User: This site mixes an exposed aromatic ring and a lysine on a strand with acidic residues on a nearby helix, so a binder faces a greasy surface and both kinds of charge. How does an antibody Fv cope? The target is immunity protein 22 of a polymorphic toxin system from Volucribacter amazonae.

Target: MKTYEYIALSKWNDTPTKEEFLEKIENGYWYKFFSNASQLDLVAEQILEENYIDWDLYDENEDIYIAVKENNSDYWELFLVRAIYQLSTTSEHILCSED

Starting Fv: VH: EVQLVQSGAEVKKPGESLKISCKGSGYSLTNYLVGWVRQMPGKGLEWMGIINMFSSEPRYSPSFQGQVTISADKSISTAYLQWSSLKASDTAMYYCARLPKGTFILAFWGQGTLVTVSS VL: DIQMTQSPSSLSASVGDRVTITCRASQSVNKDLNWYQQKPGKAPKLLIYAASNLQSGVPSRFSGSGSGTDFTLTISSLQPEDFATYYCQQDDDLPLTFGQGTKVEVK

Here is the predicted structure of the unmutated complex.
Amino acid sequence: MKTYEYIALSKWNDTPTKEEFLEKIENGYWYKFFSNASQLDLVAEQILEENYIDWDLYDENEDIYIAVKENNSDYWELFLVRAIYQLSTTSEHILCSED
Amino acid sequence: EVQLVQSGAEVKKPGESLKISCKGSGYSLTNYLVGWVRQMPGKGLEWMGIINMFSSEPRYSPSFQGQVTISADKSISTAYLQWSSLKASDTAMYYCARLPKGTFILAFWGQGTLVTVSS
Amino acid sequence: DIQMTQSPSSLSASVGDRVTITCRASQSVNKDLNWYQQKPGKAPKLLIYAASNLQSGVPSRFSGSGSGTDFTLTISSLQPEDFATYYCQQDDDLPLTFGQGTKVEVK
């Protein structure tokens, strides 16, 4: 289990240029996140899973850019992350003809 | 306003089990961290571990790994600290604290639970 | 693990005094350094986070400074309610670690 740092670009951002990403990352505040995941892409996905309600990112057509690194590392990776949903069903017995 | 209410003081004998609780309240989000801190009589503060209330995944201080169990029930916003077999050296004040999302800051503290372990 | 060392371990002061407490980390913690106040029989209370930011409701006589390994908590004019024990704590990485505490006593 490791400590990671992340920067999430605002949910109101348009698709930024590479230079806009670099400026925000170089001047941005890195938030802490700890995880059992060993891969940065999985960490980025977990970050969205914990924040999608607060960030108002419910739709599968909505996404966010998340930069992730190991704690105090100079090496980061940038991911485009979105929620996806799978159909699930349930049932409740109401009546039968013998009632 | 965030409040953390801990379970009441405990008087136990060596070898007994114990589970103490820390219940959060307020208009806060369910995805946050809860930390546990020990203070032995007349001594300083010792970080025991934290738990992610969303994932229920704990992380322990090396000094407490294998000595206690930290767990959570997020449906009732409650974290737990548990011993399977208490020792007299476990006599201490135990605090829980809530850490704001994305930080490791112990920002809001419970009132403490005094645990006394004696023959 | 990152060790935190406070200085002094205790001090005596009078109301109105300027009080300075220092904290040193065994390696850089950037600005990830918090200060807590604890009165006897009470839970600790967060005073300063991220080295220099006052927590909501904390009087402006408290200030923090520093970065890297060396940090300072200052009380500009000590008040009667400020007699307490003060702890620094790094939150740069897990495990979180506290200094041993500095007891501020009435002279």
């Amino acid at each position: 289990m490791k400590t990671y740092e992340y920067i999430a670009l605002s949910k109101w951002n348009d698709t930024p240029t590479k230079e806009e990403f670099l400026e925000k990352i170089e001047n941005g505040y890195w938030y802490k996140f700890f995880s059992n995941a060993s891969q940065l892409d999985l960490v980025a996905e977990q970050i969205l899973e914990e924040n999608y309600i607060d960030w108002d990112l419910y739709d599968e057509n909505e996404d966010i850019y998340i930069a992730v690194k190991e704690n105090n590392s100079d090496y980061w990776e940038l991911f485009l992350v979105r929620a996806i949903y799978q159909l699930s069903t349930t049932s409740e017995h109401i009546l039968c003809s013998e009632d | 306003e965030v409040q953390l209410v801990q379970s009441g003081a405990e008087v136990k004998k060596p070898g007994e089990s114990l589970k103490i609780s820390c219940k959060g309240s307020g208009y806060s989000l369910t995805n946050y961290l809860v930390g546990w801190v020990r203070q032995m009589p007349g001594k300083g503060l010792e970080w025991m571990g934290i738990i992610n209330m969303f994932s229920s995944e704990p992380r322990y201080s090396p000094s407490f790994q294998g000595q206690v169990t930290i767990s959570a029930d997020k449906s009732i916003s409650t974290a737990y600290l548990q011993w399977s077999s208490l020792k007299a050296s476990d006599t201490a004040m135990y605090y829980c604290a809530r850490l704001p999302k994305g930080t490791f800051i112990l920002a809001f503290w419970g009132q403490g639970t005094l645990v006394t372990v004696s023959s | 693990d990152i060790q935190m060392t406070q200085s002094p371990s205790s001090l005596s002061a009078s109301v109105g005094d300027r009080v300075t407490i220092t904290c040193r980390a065994s390696q850089s913690v950037n600005k990830d350094l918090n200060w807590y106040q604890q009165k006897p029989g009470k839970a600790p209370k967060l005073l300063i986070y991220a080295a220099s930011n006052l927590q909501s409701g904390v009087p402006s006589r408290f200030s923090g400074s520093g970065s890297g390994t060396d940090f300072t908590l200052t009380i500009s004019s000590l008040q009667p309610e400020d007699f307490a024990t003060y702890y620094c704590q790094q939150d740069d990485d897990l495990p979180l670690t506290f200094g041993q505490g500095t007891k501020v006593e009435v002279k």

Reply: All structures and binding changes here are computed predictions, not observations. Numbering is sequential along each chain and follows no antibody scheme.

Initially, heavy-chain L33, I50, R59 and F104 and light-chain L94 surround target F34. Light-chain D32 and D92 form salt bridges with target K32. Along the helix, heavy-chain N52 hydrogen-bonds to target E50, and heavy-chain K101 pairs with target D54. Each variant is built on the best design so far, the incumbent, and compared with it.

User: Is light-chain D93N an upgrade?

Reply: No, a predicted downgrade. This CDR-L3 aspartate hydrogen-bonds to target T3 and N71, while asparagine keeps only the T3 bond. Heavy-chain N31 gains contact with target E50. Since the two side chains are similar in shape, the lost charge may matter.

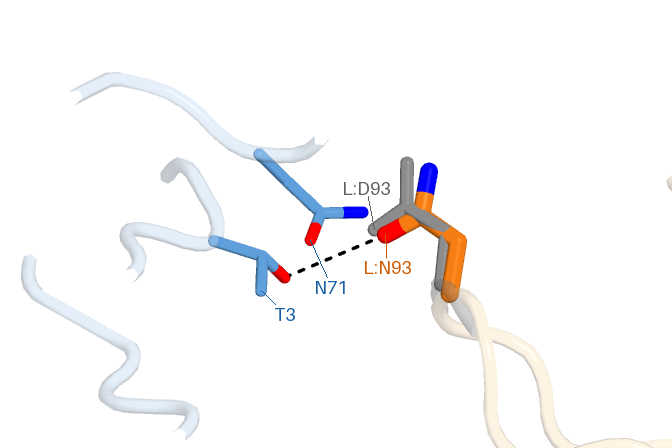
Light-chain D93N beside target T3 and N71, with the old side chain gray, the new one orange and target residues blue. The close-ups each come from a single predicted structure, whose polar contacts are dashed; only those that persist from model to model count as bonds in the text.

User: Do heavy-chain G102N and F104S make this a weaker binder?

Reply: Yes, far weaker in the prediction. In the incumbent's CDR-H3, G102 forms a backbone-to-backbone hydrogen bond with target K32, and F104 rests against target T3, K32 and F34. The variant cannot be placed reliably. Crowding at the glycine or loss of the ring could each be responsible.

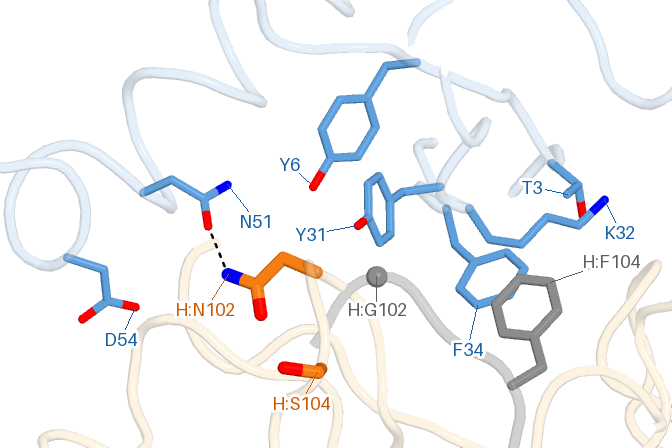
Heavy-chain G102N and F104S with target T3, K32 and F34.

User: How does heavy-chain I50V with K101R compare with the incumbent?

Reply: Its predicted affinity matches closely, so neither mutation is kept. Valine in CDR-H2 still touches target F34. Arginine in CDR-H3 preserves the salt bridge to target D54 but drops the hydrogen bond to target N51, while heavy-chain T30 gains bonds to that same aspartate. These changes may balance.

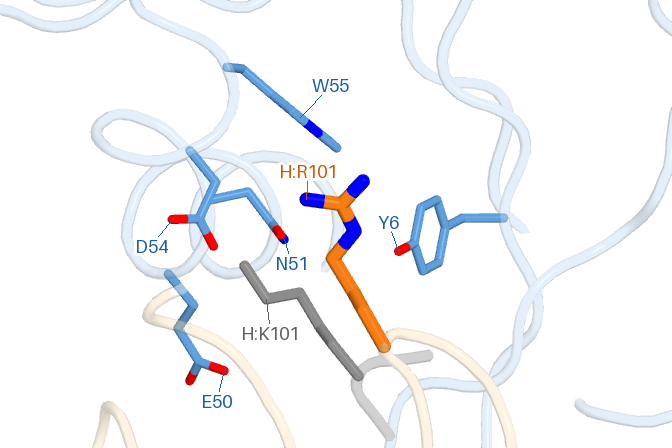
Heavy-chain K101R with target E50, N51 and D54.

User: Does light-chain D93T improve affinity?

Reply: No, predicted affinity drops sharply. The binding arrangement becomes uncertain, so the fate of the bonds to target T3 and N71 is unknown. Threonine is neutral, like asparagine, and its branching near the backbone may additionally disturb the loop.

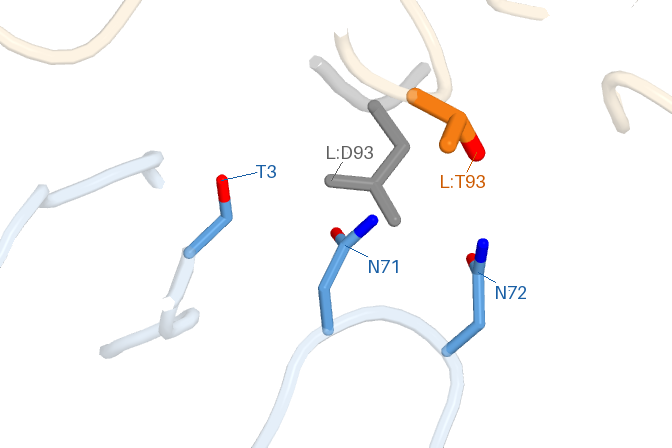
Light-chain D93T with target T3, N71 and N72.

User: I only have budget for variants that improve binding. Does light-chain D91E with D93H qualify?

Reply: It doesn't; predicted binding goes far down. In CDR-L3, D91 only grazes target K32, whereas D93 bonds to target T3 and N71. No dependable structure emerges. The result fits a preference for aspartate at 93, though the longer glutamate could also contribute.

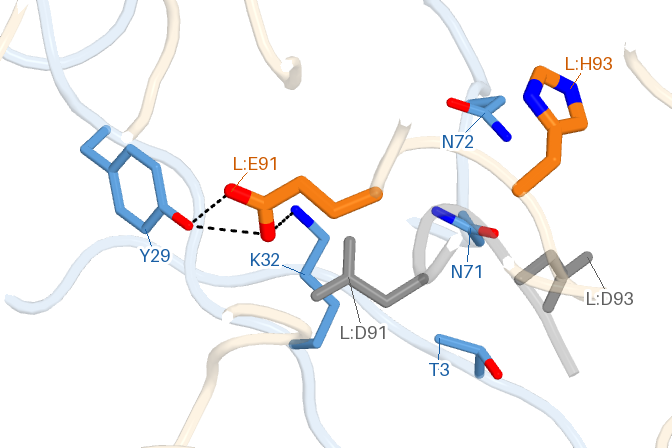
Light-chain D91E and D93H with target T3, K32 and N71.

User: In the model, does heavy-chain F104K with light-chain D92T tighten or loosen the complex?

Reply: It loosens the modelled complex. The mutations remove both a ring lying against target K32 and an acid paired with it. A new lysine there might be repelled, but the variant's placement is too uncertain to tell, and the two effects are not separated.

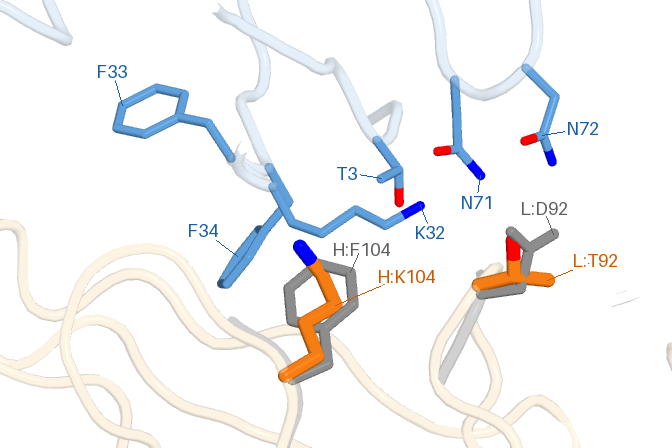
Heavy-chain F104K and light-chain D92T, laid onto the earlier design's pose, with target K32, F34 and N72.

User: Is heavy-chain F54W with G102L an upgrade?

Reply: No, a large predicted downgrade. F54 in CDR-H2 lies against target E49 and E50, and G102 meets the backbone of target K32. Both mutations add bulk, and the new contacts cannot be assigned. Both variants replacing this glycine fare badly, suggesting little room there, although neither changes it alone.

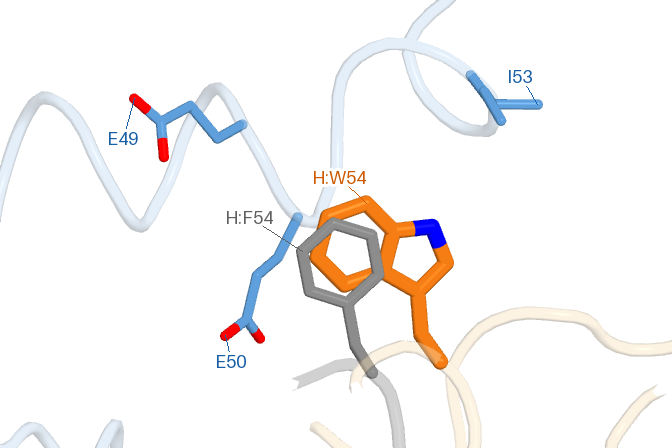
Heavy-chain F54W with target E49, E50 and I53.

User: Does heavy-chain L33I weaken binding?

Reply: No, predicted binding is essentially unchanged, and the incumbent stays. Leucine and isoleucine at this CDR-H1 position both contact target F34, so either greasy shape appears adequate.

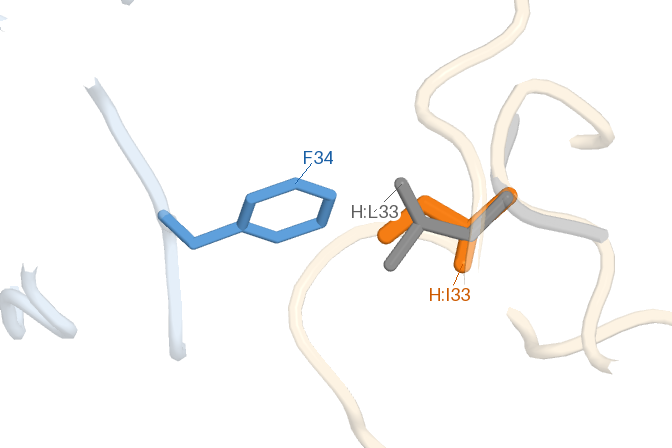
Heavy-chain L33I with target F34.

User: How does heavy-chain N52L compare in affinity?

Reply: It is predicted to fall short of the incumbent. The CDR-H2 asparagine donates a hydrogen bond to target E50, while leucine merely leans against it. Covering a carboxylate without supplying a polar partner probably carries a cost.

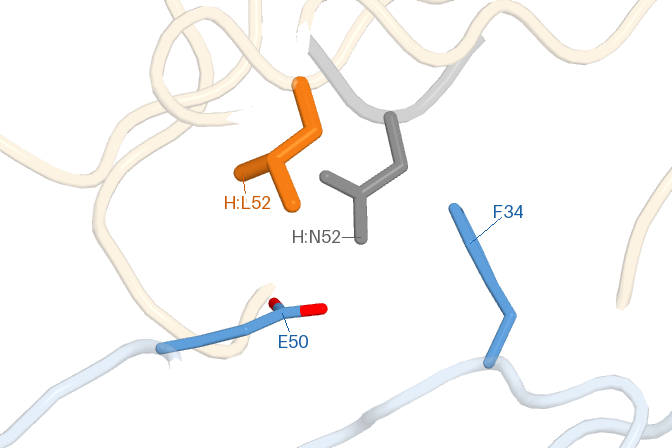
Heavy-chain N52L with target F34 and E50.

User: Does light-chain D91R improve affinity?

Reply: No, computed affinity drops. The aspartate has only marginal contact with target K32, and the variant has no trustworthy placement, so contacts don't explain the loss. Reversing a charge near that lysine may be unfavorable.

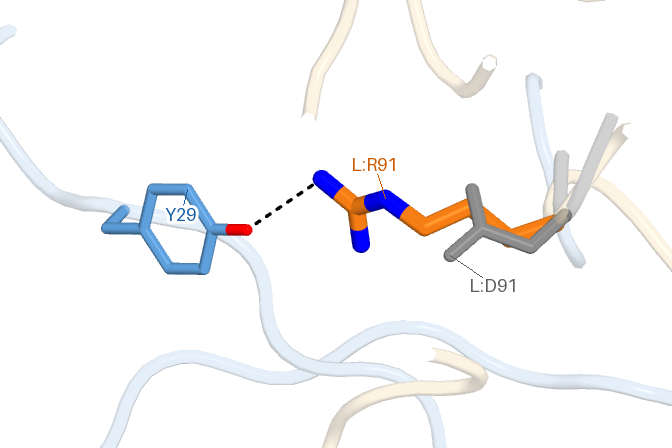
Light-chain D91R with target Y29.

User: Does heavy-chain L29Y qualify for my budget?

Reply: It doesn't; predicted binding is flat. The CDR-H1 leucine touches target D54, while tyrosine finds no lasting partner on the target. Heavy-chain N31 picks up contact with target E50. The leucine's contact seems dispensable, and the starting design remains the incumbent.

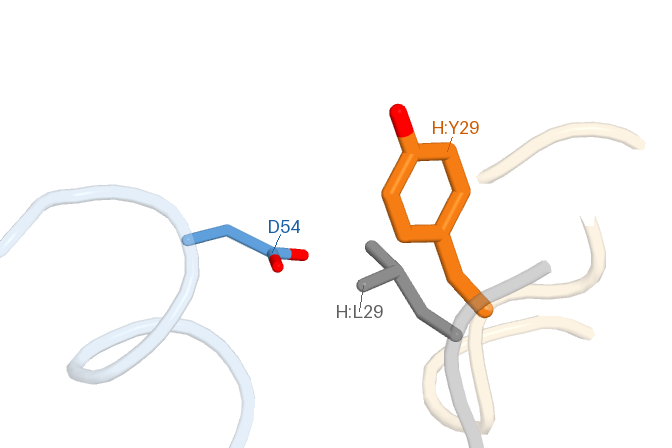
Heavy-chain L29Y with target D54.

User: Do heavy-chain R59G and P100L tighten or loosen the complex?

Reply: They tighten the modelled complex, and both carry forward. R59 in CDR-H2 contacts target M1 and F34 and bonds to the M1 backbone; glycine hardly reaches either. Position 100 in CDR-H3 has no persistent target contact before or after.

Elsewhere, heavy-chain K101 gains a bond to the target E50 backbone, heavy-chain F104 reaches target F33, and light-chain L94 meets target M1. Bonds from heavy-chain N31 to target E50 and light-chain N30 to target N72 disappear. Removing a bulky arginine or a rigid proline may let the interface resettle, but neither can be credited alone.

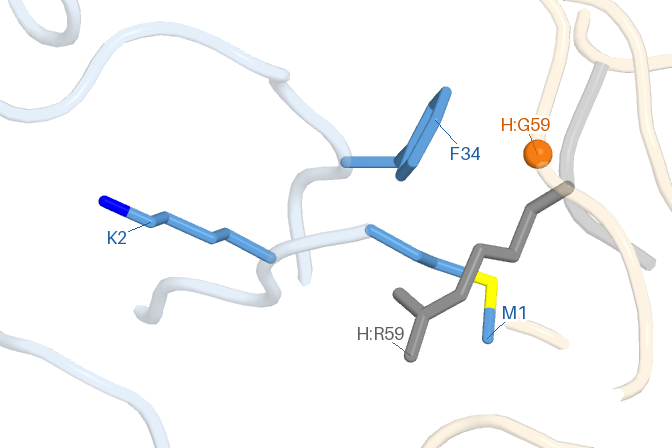
Heavy-chain R59G with target M1, K2 and F34.

User: Is light-chain D92N an upgrade?

Reply: No, more of a predicted sidegrade, and it isn't kept. Asparagine loses the salt bridge to target K32 but retains the backbone-mediated bonds to target K32 and N71 and the bond to target N72. The charge appears optional, perhaps because light-chain D32 still pairs with the lysine.

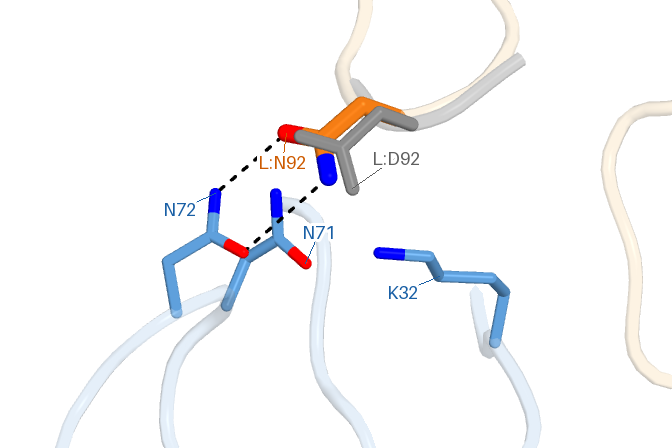
Light-chain D92N with target K32, N71 and N72.

User: Does heavy-chain G59W with light-chain L94A make a weaker binder?

Reply: Yes, weaker by prediction. Tryptophan restores packing against target M1 and F34, but trimming the CDR-L3 leucine gives up its contacts with both and leaves only a brush with target T3. Heavy-chain F104 also loses target F33, although light-chain N30 regains target N72. Bulk at one position apparently fails to replace packing at the other, or is itself harmful.

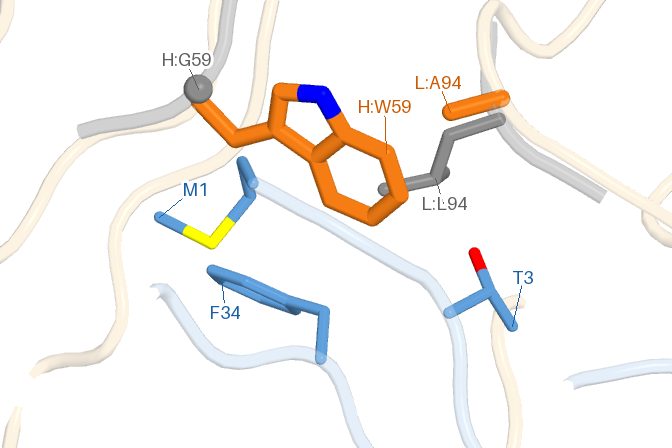
Heavy-chain G59W and light-chain L94A with target M1, T3 and F34.

User: How does heavy-chain F104H with light-chain D92I compare?

Reply: Its predicted affinity falls short of the incumbent's. Histidine keeps contact with target T3 and K32 but loses F33 and F34. Isoleucine bonds through its backbone but cannot form a salt bridge. Light-chain D32 also loses its bridge to target K32, and light-chain D93 and L94 lose contacts with target T3. Since D92N is tolerated, lost aromatic packing or isoleucine's greasy bulk seems a likelier cause than the missing charge at 92.

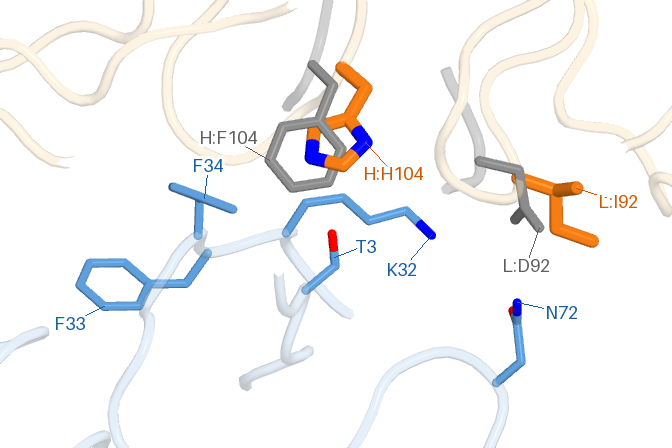
Heavy-chain F104H and light-chain D92I with target K32, F33, F34 and N72.

User: Does heavy-chain P58K improve affinity?

Reply: Yes, predicted affinity improves, making this the incumbent. The CDR-H2 proline only skims target F34 and N36, whereas lysine's backbone hydrogen-bonds to N36. Replacing proline frees a backbone NH and relaxes the local geometry, which may matter more than the added charge.

In the light chain, N30 regains target N72 and P95 meets target M1, while D93 loses its bond to target N71 and L94 its packing against target T3.

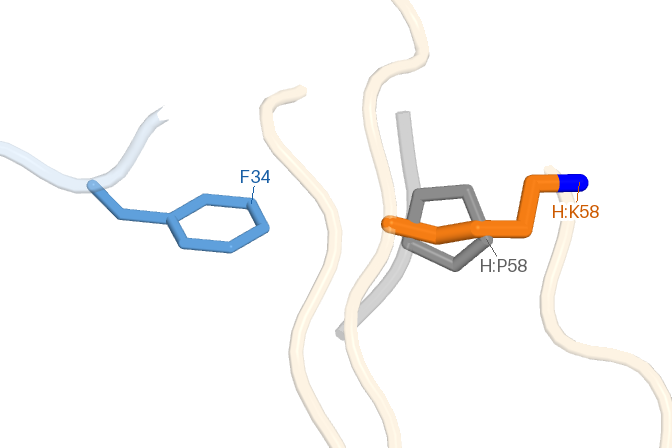
Heavy-chain P58K with target F34.

User: Does heavy-chain N31K with N52R earn a place in the budget?

Reply: It qualifies; predicted binding goes up, and both mutations are kept. In CDR-H1, N31 scarcely reaches target E50, but lysine forms a salt bridge with target D54. Arginine at 52 turns the hydrogen bond to target E50 into a salt bridge, lies against target F33 and F34, and bonds to the F34 backbone.

Heavy-chain E57 also settles against target F34, S35 and N36, while heavy-chain F54 loses target E50. Long, positive side chains plausibly suit the acidic helix, though their separate contributions are unknown.

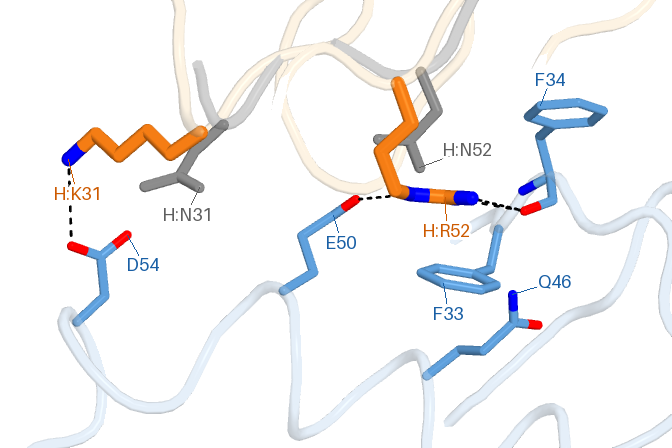
Heavy-chain N31K and N52R with target F33, F34, E50 and D54.

User: Which design is best overall?

Reply: The one carrying heavy-chain N31K, N52R, P58K, R59G and P100L, with the light chain unchanged. It is predicted to bind far better than the start, and its interface is modelled with confidence.

Final Fv: VH: EVQLVQSGAEVKKPGESLKISCKGSGYSLTKYLVGWVRQMPGKGLEWMGIIRMFSSEKGYSPSFQGQVTISADKSISTAYLQWSSLKASDTAMYYCARLLKGTFILAFWGQGTLVTVSS VL: DIQMTQSPSSLSASVGDRVTITCRASQSVNKDLNWYQQKPGKAPKLLIYAASNLQSGVPSRFSGSGSGTDFTLTISSLQPEDFATYYCQQDDDLPLTFGQGTKVEVK

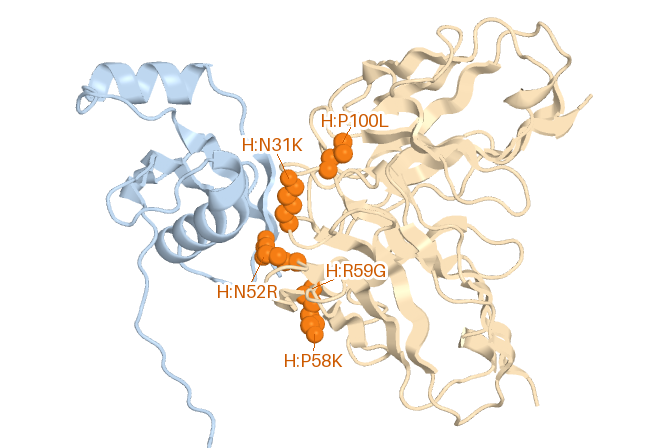
The whole final complex, with the target pale blue, the binder pale orange and side chains that differ from the start as orange spheres.

User: What does this target want from a binder?

Reply: The predictions favor positive side chains facing the helix, with heavy-chain K31 and K101 at target D54 and heavy-chain R52 at target E50. Around target F34 they favor hydrophobic cover from the ring of heavy-chain F104 and the aliphatic heavy-chain L33 and I50 and light-chain L94.

Target K32 is held by the acid of light-chain D32 and the backbones of heavy-chain G102 and light-chain 92, where aspartate or asparagine serves. Aspartate is preferred at light-chain 91 and 93. At heavy-chain 58, lysine in place of proline allows a backbone bond to target N36, and heavy-chain G59 and L100 are favored as a pair.

The predictions argue against leucine at heavy-chain 52, arginine at light-chain 91 and neutral replacements for light-chain D93. With less certainty, because those mutations come in pairs, they also disfavor enlarging heavy-chain G102, making heavy-chain F104 polar or trimming light-chain L94.